Q: What chemical problem does this site on cellular retinoic acid binding protein 2, from Neognathae, pose for a nanobody?

A: Exposed nonpolar side chains on a helix lie beside loops bearing charged and polar groups. A binder has to cover the greasy surface without stranding the polar groups away from water. The structures and the binding outcomes discussed here are all computed, not measured.

Q: Both chains are numbered sequentially, with no antibody scheme.

The target is: MPNFSGNWKMKSSENFEELLKALGVNVMLRKIAVAAAAKPAVEIRQDGESFYIRTSTPVRTTEIRFRVGEEFEEQTVDGRPCKSLARWESEKKMVCEQRLLRGDGPKTGWAREMSSDGELILTMTADDVVCTRVYIRE

The starting binder is: QVQLVESGGGLVQPGGRLRLSCAASGFSFRIDYMQWYRQSPGTERELVAAIAVETGISDYGDSVKGRFTISRDNAKTTVYLEMNSLKPEDTATYYCSAYVQGQQYWGRGTQVTVSS

Co-folded model of the target and the binder:
Amino acid sequence: MPNFSGNWKMKSSENFEELLKALGVNVMLRKIAVAAAAKPAVEIRQDGESFYIRTSTPVRTTEIRFRVGEEFEEQTVDGRPCKSLARWESEKKMVCEQRLLRGDGPKTGWAREMSSDGELILTMTADDVVCTRVYIRE
Amino acid sequence: QVQLVESGGGLVQPGGRLRLSCAASGFSFRIDYMQWYRQSPGTERELVAAIAVETGISDYGDSVKGRFTISRDNAKTTVYLEMNSLKPEDTATYYCSAYVQGQQYWGRGTQVTVSS
């Protein structure tokens, strides 16, 4: 069974700006955010059900630490604090539901899936809008 | 307790210049973005310029590009708008805005009047 651990670089990204628009981010901030999110590198360390995920671009780094099945705190794509809960949907696919700590907004979540070709597929959602990013091992 | 305080507005002749300041205080978390908006009576509020406070990456509205410059201080608590080659069309109340953890905050505004 494949393990998600490794160093990953982004191969493709679709709909990231559309995702930000669905989250209510204005056009000027979307352009700034797209520039800041360019060429991400991802480090994943998985030990059983425990995950550490670090995402780096030239201008910022983010980290999350969680166990599958246990709530953890993170931020939505547009920076709102949330409670997240990851679960296995299949042997190769982990899905995460998010709940805002305060306020209302679109329903958000993400999924991380290992493809049959060994690529990491990150899906991020806001209501009906889906952003897909594909990563390959370095 | 959180505050955004604009200053530097005033009356200036066409072709003149002004520098607006926005001082932020009372925020418990890092400010992600600072923005300048403007509004004239009878119009919709217009986004003029924005800056990512940590990185300095900025963008501008088409109507001010090349004439206005947004910047921040070393402490990243004050943001400036340098306005050059001012036109009567730039007359408006200018508002500072901050984004912190997905929430938007507003200042009270400062008046800029460009009189021909």

The start is the first reference, the best design so far. One mutant combines Y33F, M34F and S58A. Binder Y33 rests on target L29 and I32, binder M34 has no steady contact, and binder S58 grazes target I32. If I introduce these, does predicted binding go down?

A: No, it goes up, and this becomes the reference. Binder F33 adds target V59 to its contacts, while F34 and A58 stay peripheral. Binder D32 gains packing on target V59 and a salt bridge to R60, binder E54 hydrogen-bonds to target T61, and binder T55 leaves target V59. Phenylalanine plausibly suits this nonpolar patch, but no replacement can be credited alone.

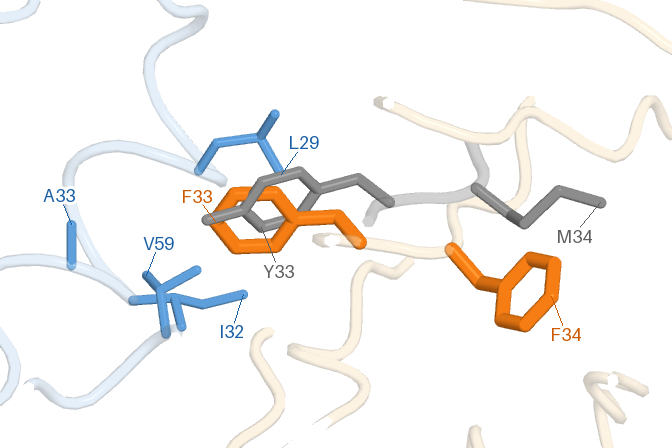
Y33F and M34F near target L29, I32, A33 and V59, with old side chains gray, new ones orange and target residues blue. Only one of the repeated predictions is pictured each time, with dashes for its possible hydrogen bonds; some don't hold up in repeat predictions, and the text doesn't count them.

Q: Binder E54 also lies against target V59 and R60, binder T55 packs against target P58 and hydrogen-bonds to its backbone, and binder Q101 contacts target P81. Are E54Q, T55V and Q101N together a predicted upgrade?

A: No, a large downgrade. Binder Q54 and V55 merely pack against target P58, N101 skims target T61 and Q75, and binder D32 loses its salt bridge. The lost polar contacts may explain it, though the blame cannot be divided.

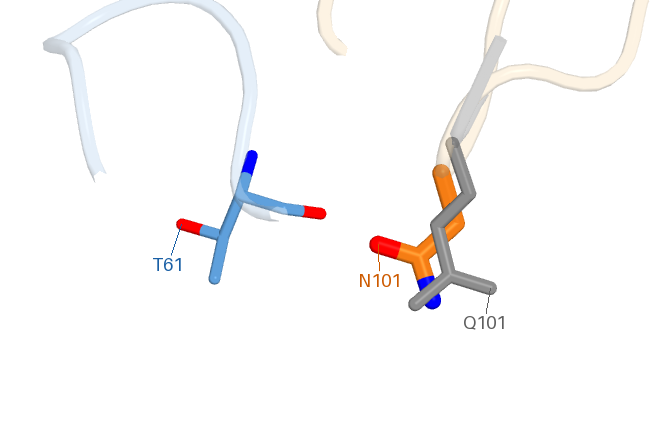
Q101N near target T61, with the old binder laid onto the new pose.

Q: What consequence does E54L have for predicted binding, given the glutamate's contacts with target V59, R60 and T61?

A: Binding is predicted to strengthen, and L54 joins the reference. Leucine still covers target V59 and R60, without the hydrogen bond to T61. Nonpolar packing may be worth more here than a bond that requires stripping water from a carboxylate.

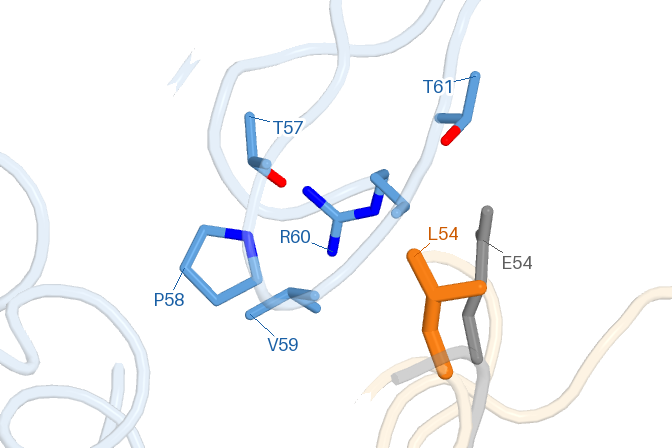
E54L beside target T57, P58, V59, R60 and T61.

Q: If I introduce T55S, where threonine packs and hydrogen-bonds at target P58, does predicted binding go down?

A: No, it holds about steady, and the reference keeps T55. Serine retains both interactions and adds a backbone-to-backbone bond with target P58, although binder I57 loses target A35 and binder D59 loses target K31. The threonine methyl appears dispensable.

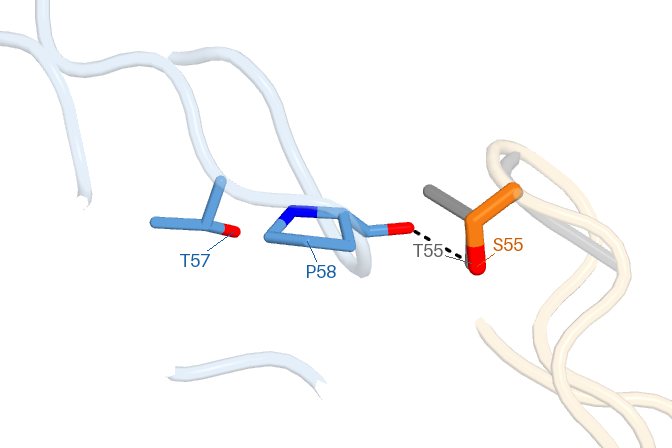
T55S beside target T57 and P58.

Q: Binder A58 only brushes target I32. Is A58G a predicted upgrade?

A: No, it's a sideways move, so A58 stays. Glycine makes the same glancing contact, suggesting that the methyl contributes little.

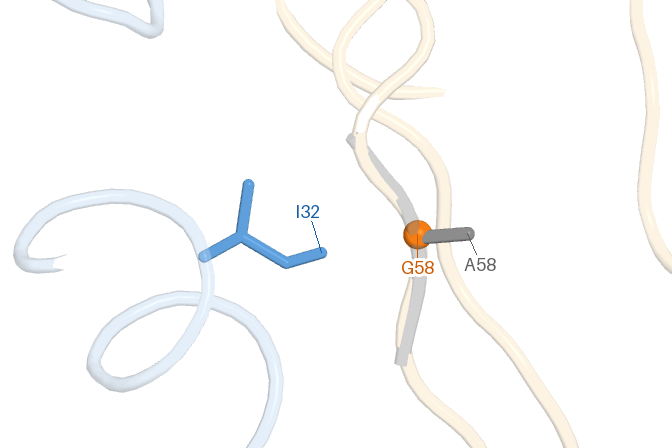
A58G near target I32.

Q: Binder L54 covers target V59 and R60. What consequence does L54V have?

A: Predicted binding becomes much weaker, and the mutant has no reliable placement on the target. Valine is also nonpolar, but it is shorter and branches next to the backbone, so reach and shape probably matter too.

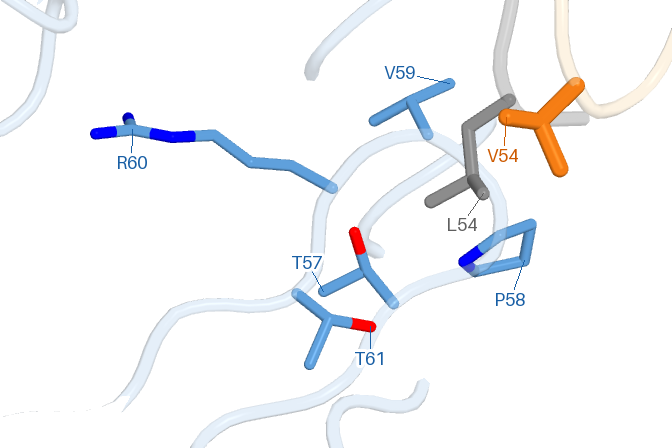
L54V with target T57, P58, V59, R60 and T61.

Q: Binder L54 meets target V59 and R60, T55 meets target P58, and I57 meets target I32 and A35. If I introduce L54M, T55S and I57Y, does predicted binding go down?

A: Yes, sharply. Binder M54 spans target P58, V59 and R60, S55 packs on P58 and bonds to it only backbone to backbone, and Y57 keeps isoleucine's partners. A hydrogen bond to the backbone of target D78 passes from binder Y99 to G102, and binder D59 loses target K31. Since T55S alone is tolerated, suspicion falls on the other replacements or the combination.

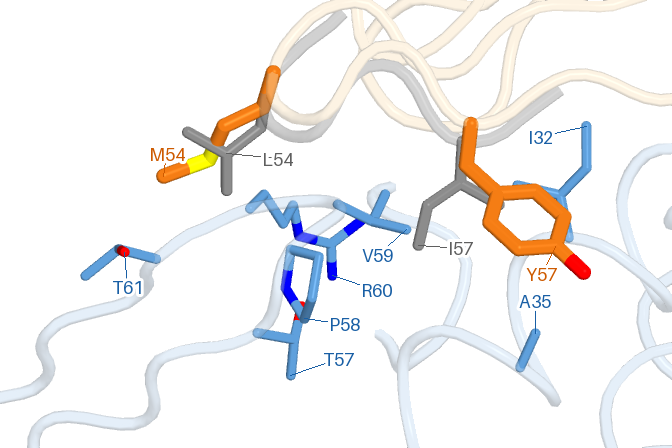
L54M and I57Y with target I32, A35, T57, P58, V59, R60 and T61.

Q: Binder D32 touches target V59 and forms a salt bridge with target R60. Is D32H a predicted upgrade?

A: No, it's a steep downgrade. Histidine only grazes target R60 and G79. Binder L47, D59 and Y99 also lose contacts with target N26, K31 and D78, respectively. A mostly neutral ring cannot supply the negative charge that probably anchors this edge to the arginine.

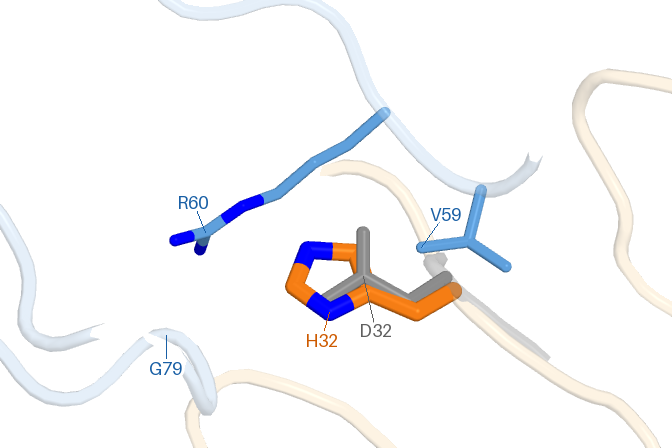
D32H near target V59, R60 and G79.

Q: Binder D59 lies along target M28, K31 and I32. What consequence does D59F have?

A: Binding is predicted to be far weaker, with no dependable bound arrangement. Despite the nonpolar neighbours, the ring may be too bulky, and it removes a negative charge near the target's lysine.

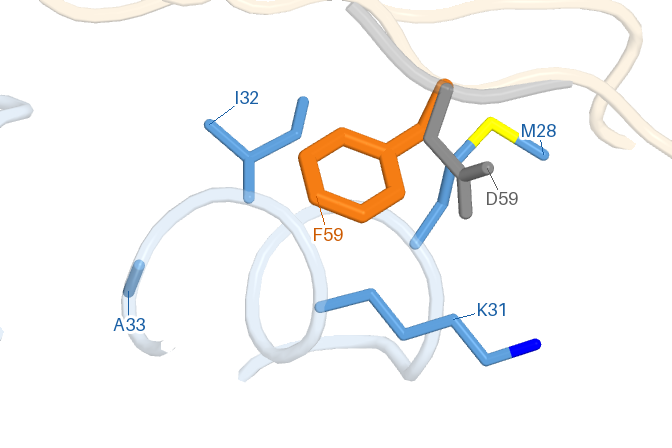
D59F near target M28, K31, I32 and A33, with the mutant laid onto the earlier design's pose.

Q: Binder Y99 leans on target L29 and hydrogen-bonds to the backbone of target D78. If I introduce Y99L, does predicted binding go down?

A: No, it goes up, and L99 is carried forward. Leucine has only slight contact with target L29 and lacks the hydrogen bond, so the contacts do not explain the gain. A smaller side chain might let the surrounding interface settle more comfortably.

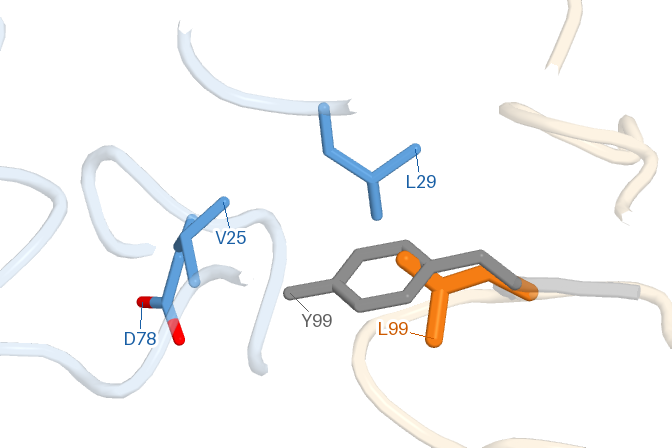
Y99L near target V25, L29 and D78.

Q: Binder T55 still sits against target P58, bonded to its backbone. Is T55W a predicted upgrade?

A: No, it's a major downgrade. Tryptophan keeps both the packing and a hydrogen bond to that backbone, so no lost contact accounts for it. Its bulk may be hard to accommodate beside the target loop.

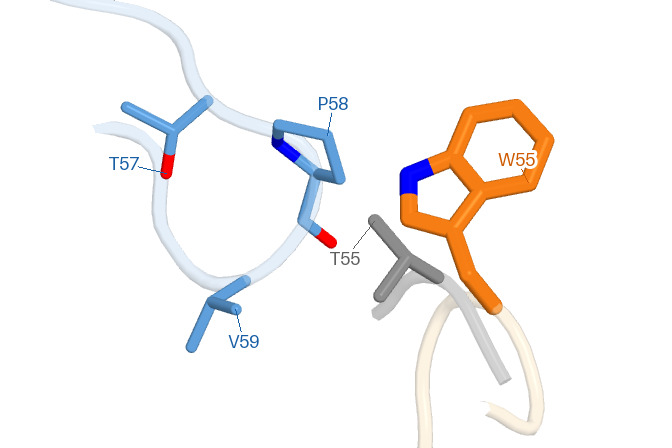
T55W beside target T57, P58 and V59.

Q: Binder Q35 hydrogen-bonds to target N26 and packs against L29. Binder L99 grazes target L29, and binder G102 grazes target D78, G79 and R80. What consequence do Q35V, L99Y and G102E have together?

A: Predicted binding becomes much weaker, and the placement is uncertain. Valine cannot make the glutamine's hydrogen bond, and glutamate adds bulk and negative charge near target D78. Either could contribute. Earlier references dock with Y99, so that reversal alone is an unlikely explanation.

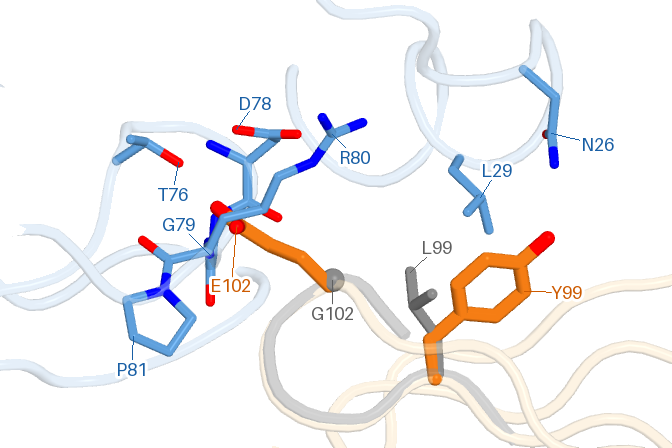
G102E and L99Y near target N26, L29, T76, D78, G79, R80 and P81, with the mutant laid onto the earlier design's pose.

Q: If I introduce only Q35I, replacing the glutamine that meets target N26 and L29, does predicted binding go down?

A: Yes, it drops a long way. Isoleucine retains target L29 but loses the bond to N26. Binder I57 gains target P58 and binder D59 forms a salt bridge with target K31, while binder D32 leaves target V59. The gains do not compensate, which suggests that the target's asparagine needs a polar partner.

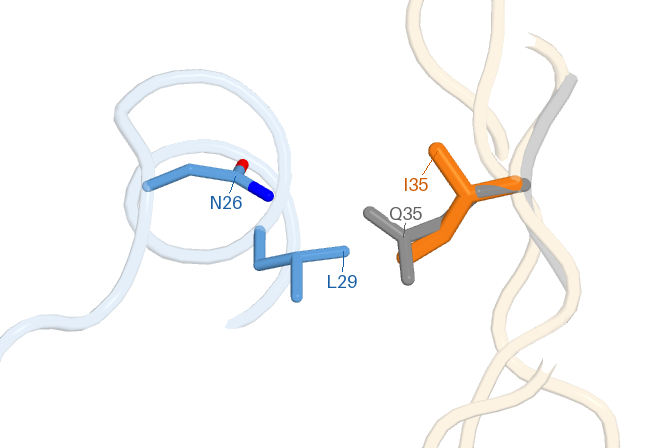
Q35I beside target N26 and L29.

Q: Is T55F, in place of the threonine bonded to target P58, a predicted upgrade?

A: No, a severe downgrade, with no convincing docked structure. Phenylalanine is large and has no hydroxyl, so both crowding and lost hydrogen bonding are plausible.

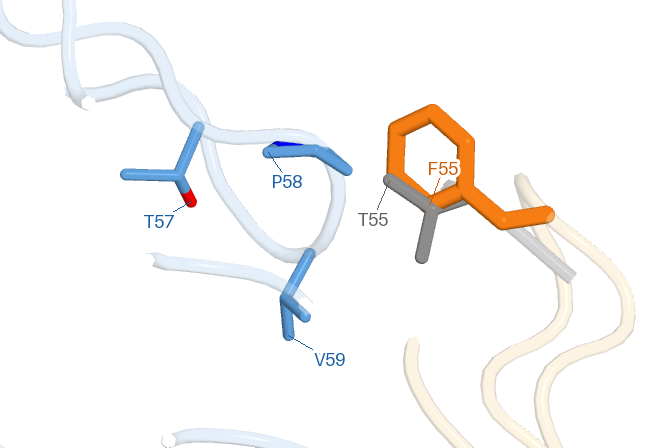
T55F with target T57, P58 and V59.

Q: Binder F33 covers target L29, I32 and V59, T55 holds target P58, and Q101 touches target P81. What consequence do F33N, T55Y and Q101T have?

A: Binding is expected to be far weaker, and no trustworthy pose emerges. Asparagine puts a small polar group against a greasy patch, and tyrosine repeats the bulk tried at binder position 55. The separate effects, including that of Q101T, are unresolved.

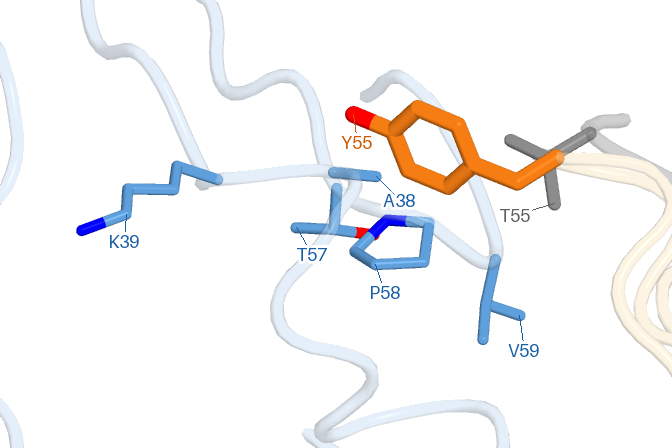
T55Y near target A38, K39, T57, P58 and V59, with the mutant laid onto the earlier design's pose.

Q: Binder I51 has only marginal contact with target I32. If I introduce I51L, does predicted binding go down?

A: Yes, greatly, and the binder's placement becomes unreliable. So slight a contact does not explain this. Isoleucine may support the shape of the binder's CDR2 loop from within.

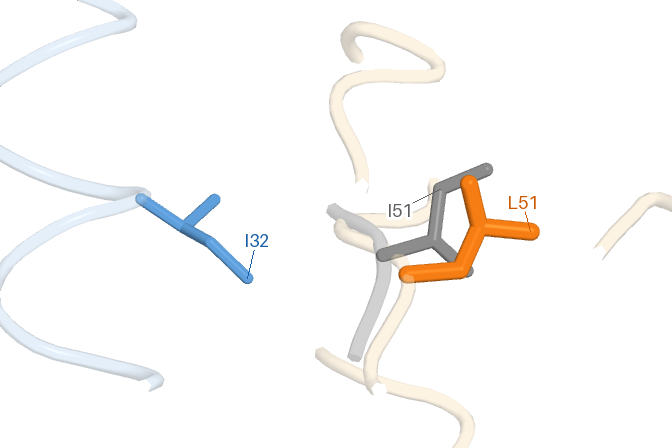
I51L near target I32.

Q: Is T55V alone a predicted upgrade over the threonine that packs and hydrogen-bonds at target P58?

A: No, it's a large downgrade. Valine keeps the packing but loses the hydrogen bond, and binder D32 slips off target V59. Because valine nearly matches threonine in shape and serine is tolerated, the hydroxyl is the likely difference.

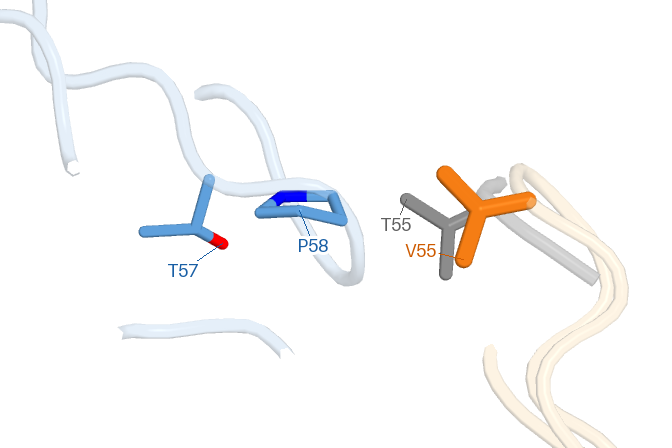
T55V beside target T57 and P58.

Q: Which design is best overall?

A: The reference carrying Y33F, M34F, S58A, E54L and Y99L. It is predicted to bind far better than the start, with a confidently modelled interface.

Its sequence is: QVQLVESGGGLVQPGGRLRLSCAASGFSFRIDFFQWYRQSPGTERELVAAIAVLTGIADYGDSVKGRFTISRDNAKTTVYLEMNSLKPEDTATYYCSALVQGQQYWGRGTQVTVSS

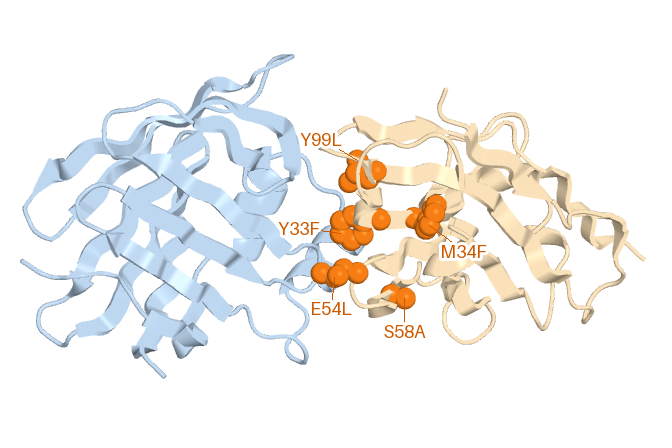
The whole final complex, with the target pale blue, the binder pale orange and side chains that differ from the start as orange spheres.

Q: What does this target want from a binder?

A: The predictions favor nonpolar cover with well-placed polar partners. Binder F33 bridges target L29, I32 and V59, while binder L47, A50 and I57 cover the patch around target M28 and I32. At binder position 54, leucine suits target V59 and R60 better than glutamate or valine does.

The favored polar partners are binder D32 for target R60, binder Q35 for target N26, and a small hydroxyl side chain at binder position 55 for the backbone of target P58. The predictions also favor keeping binder D59 and I51, and prefer leucine to tyrosine at binder position 99, for reasons the contacts leave open. They argue against removing those polar partners, placing aromatic rings at binder positions 55 or 59, and assuming that a conservative replacement is harmless.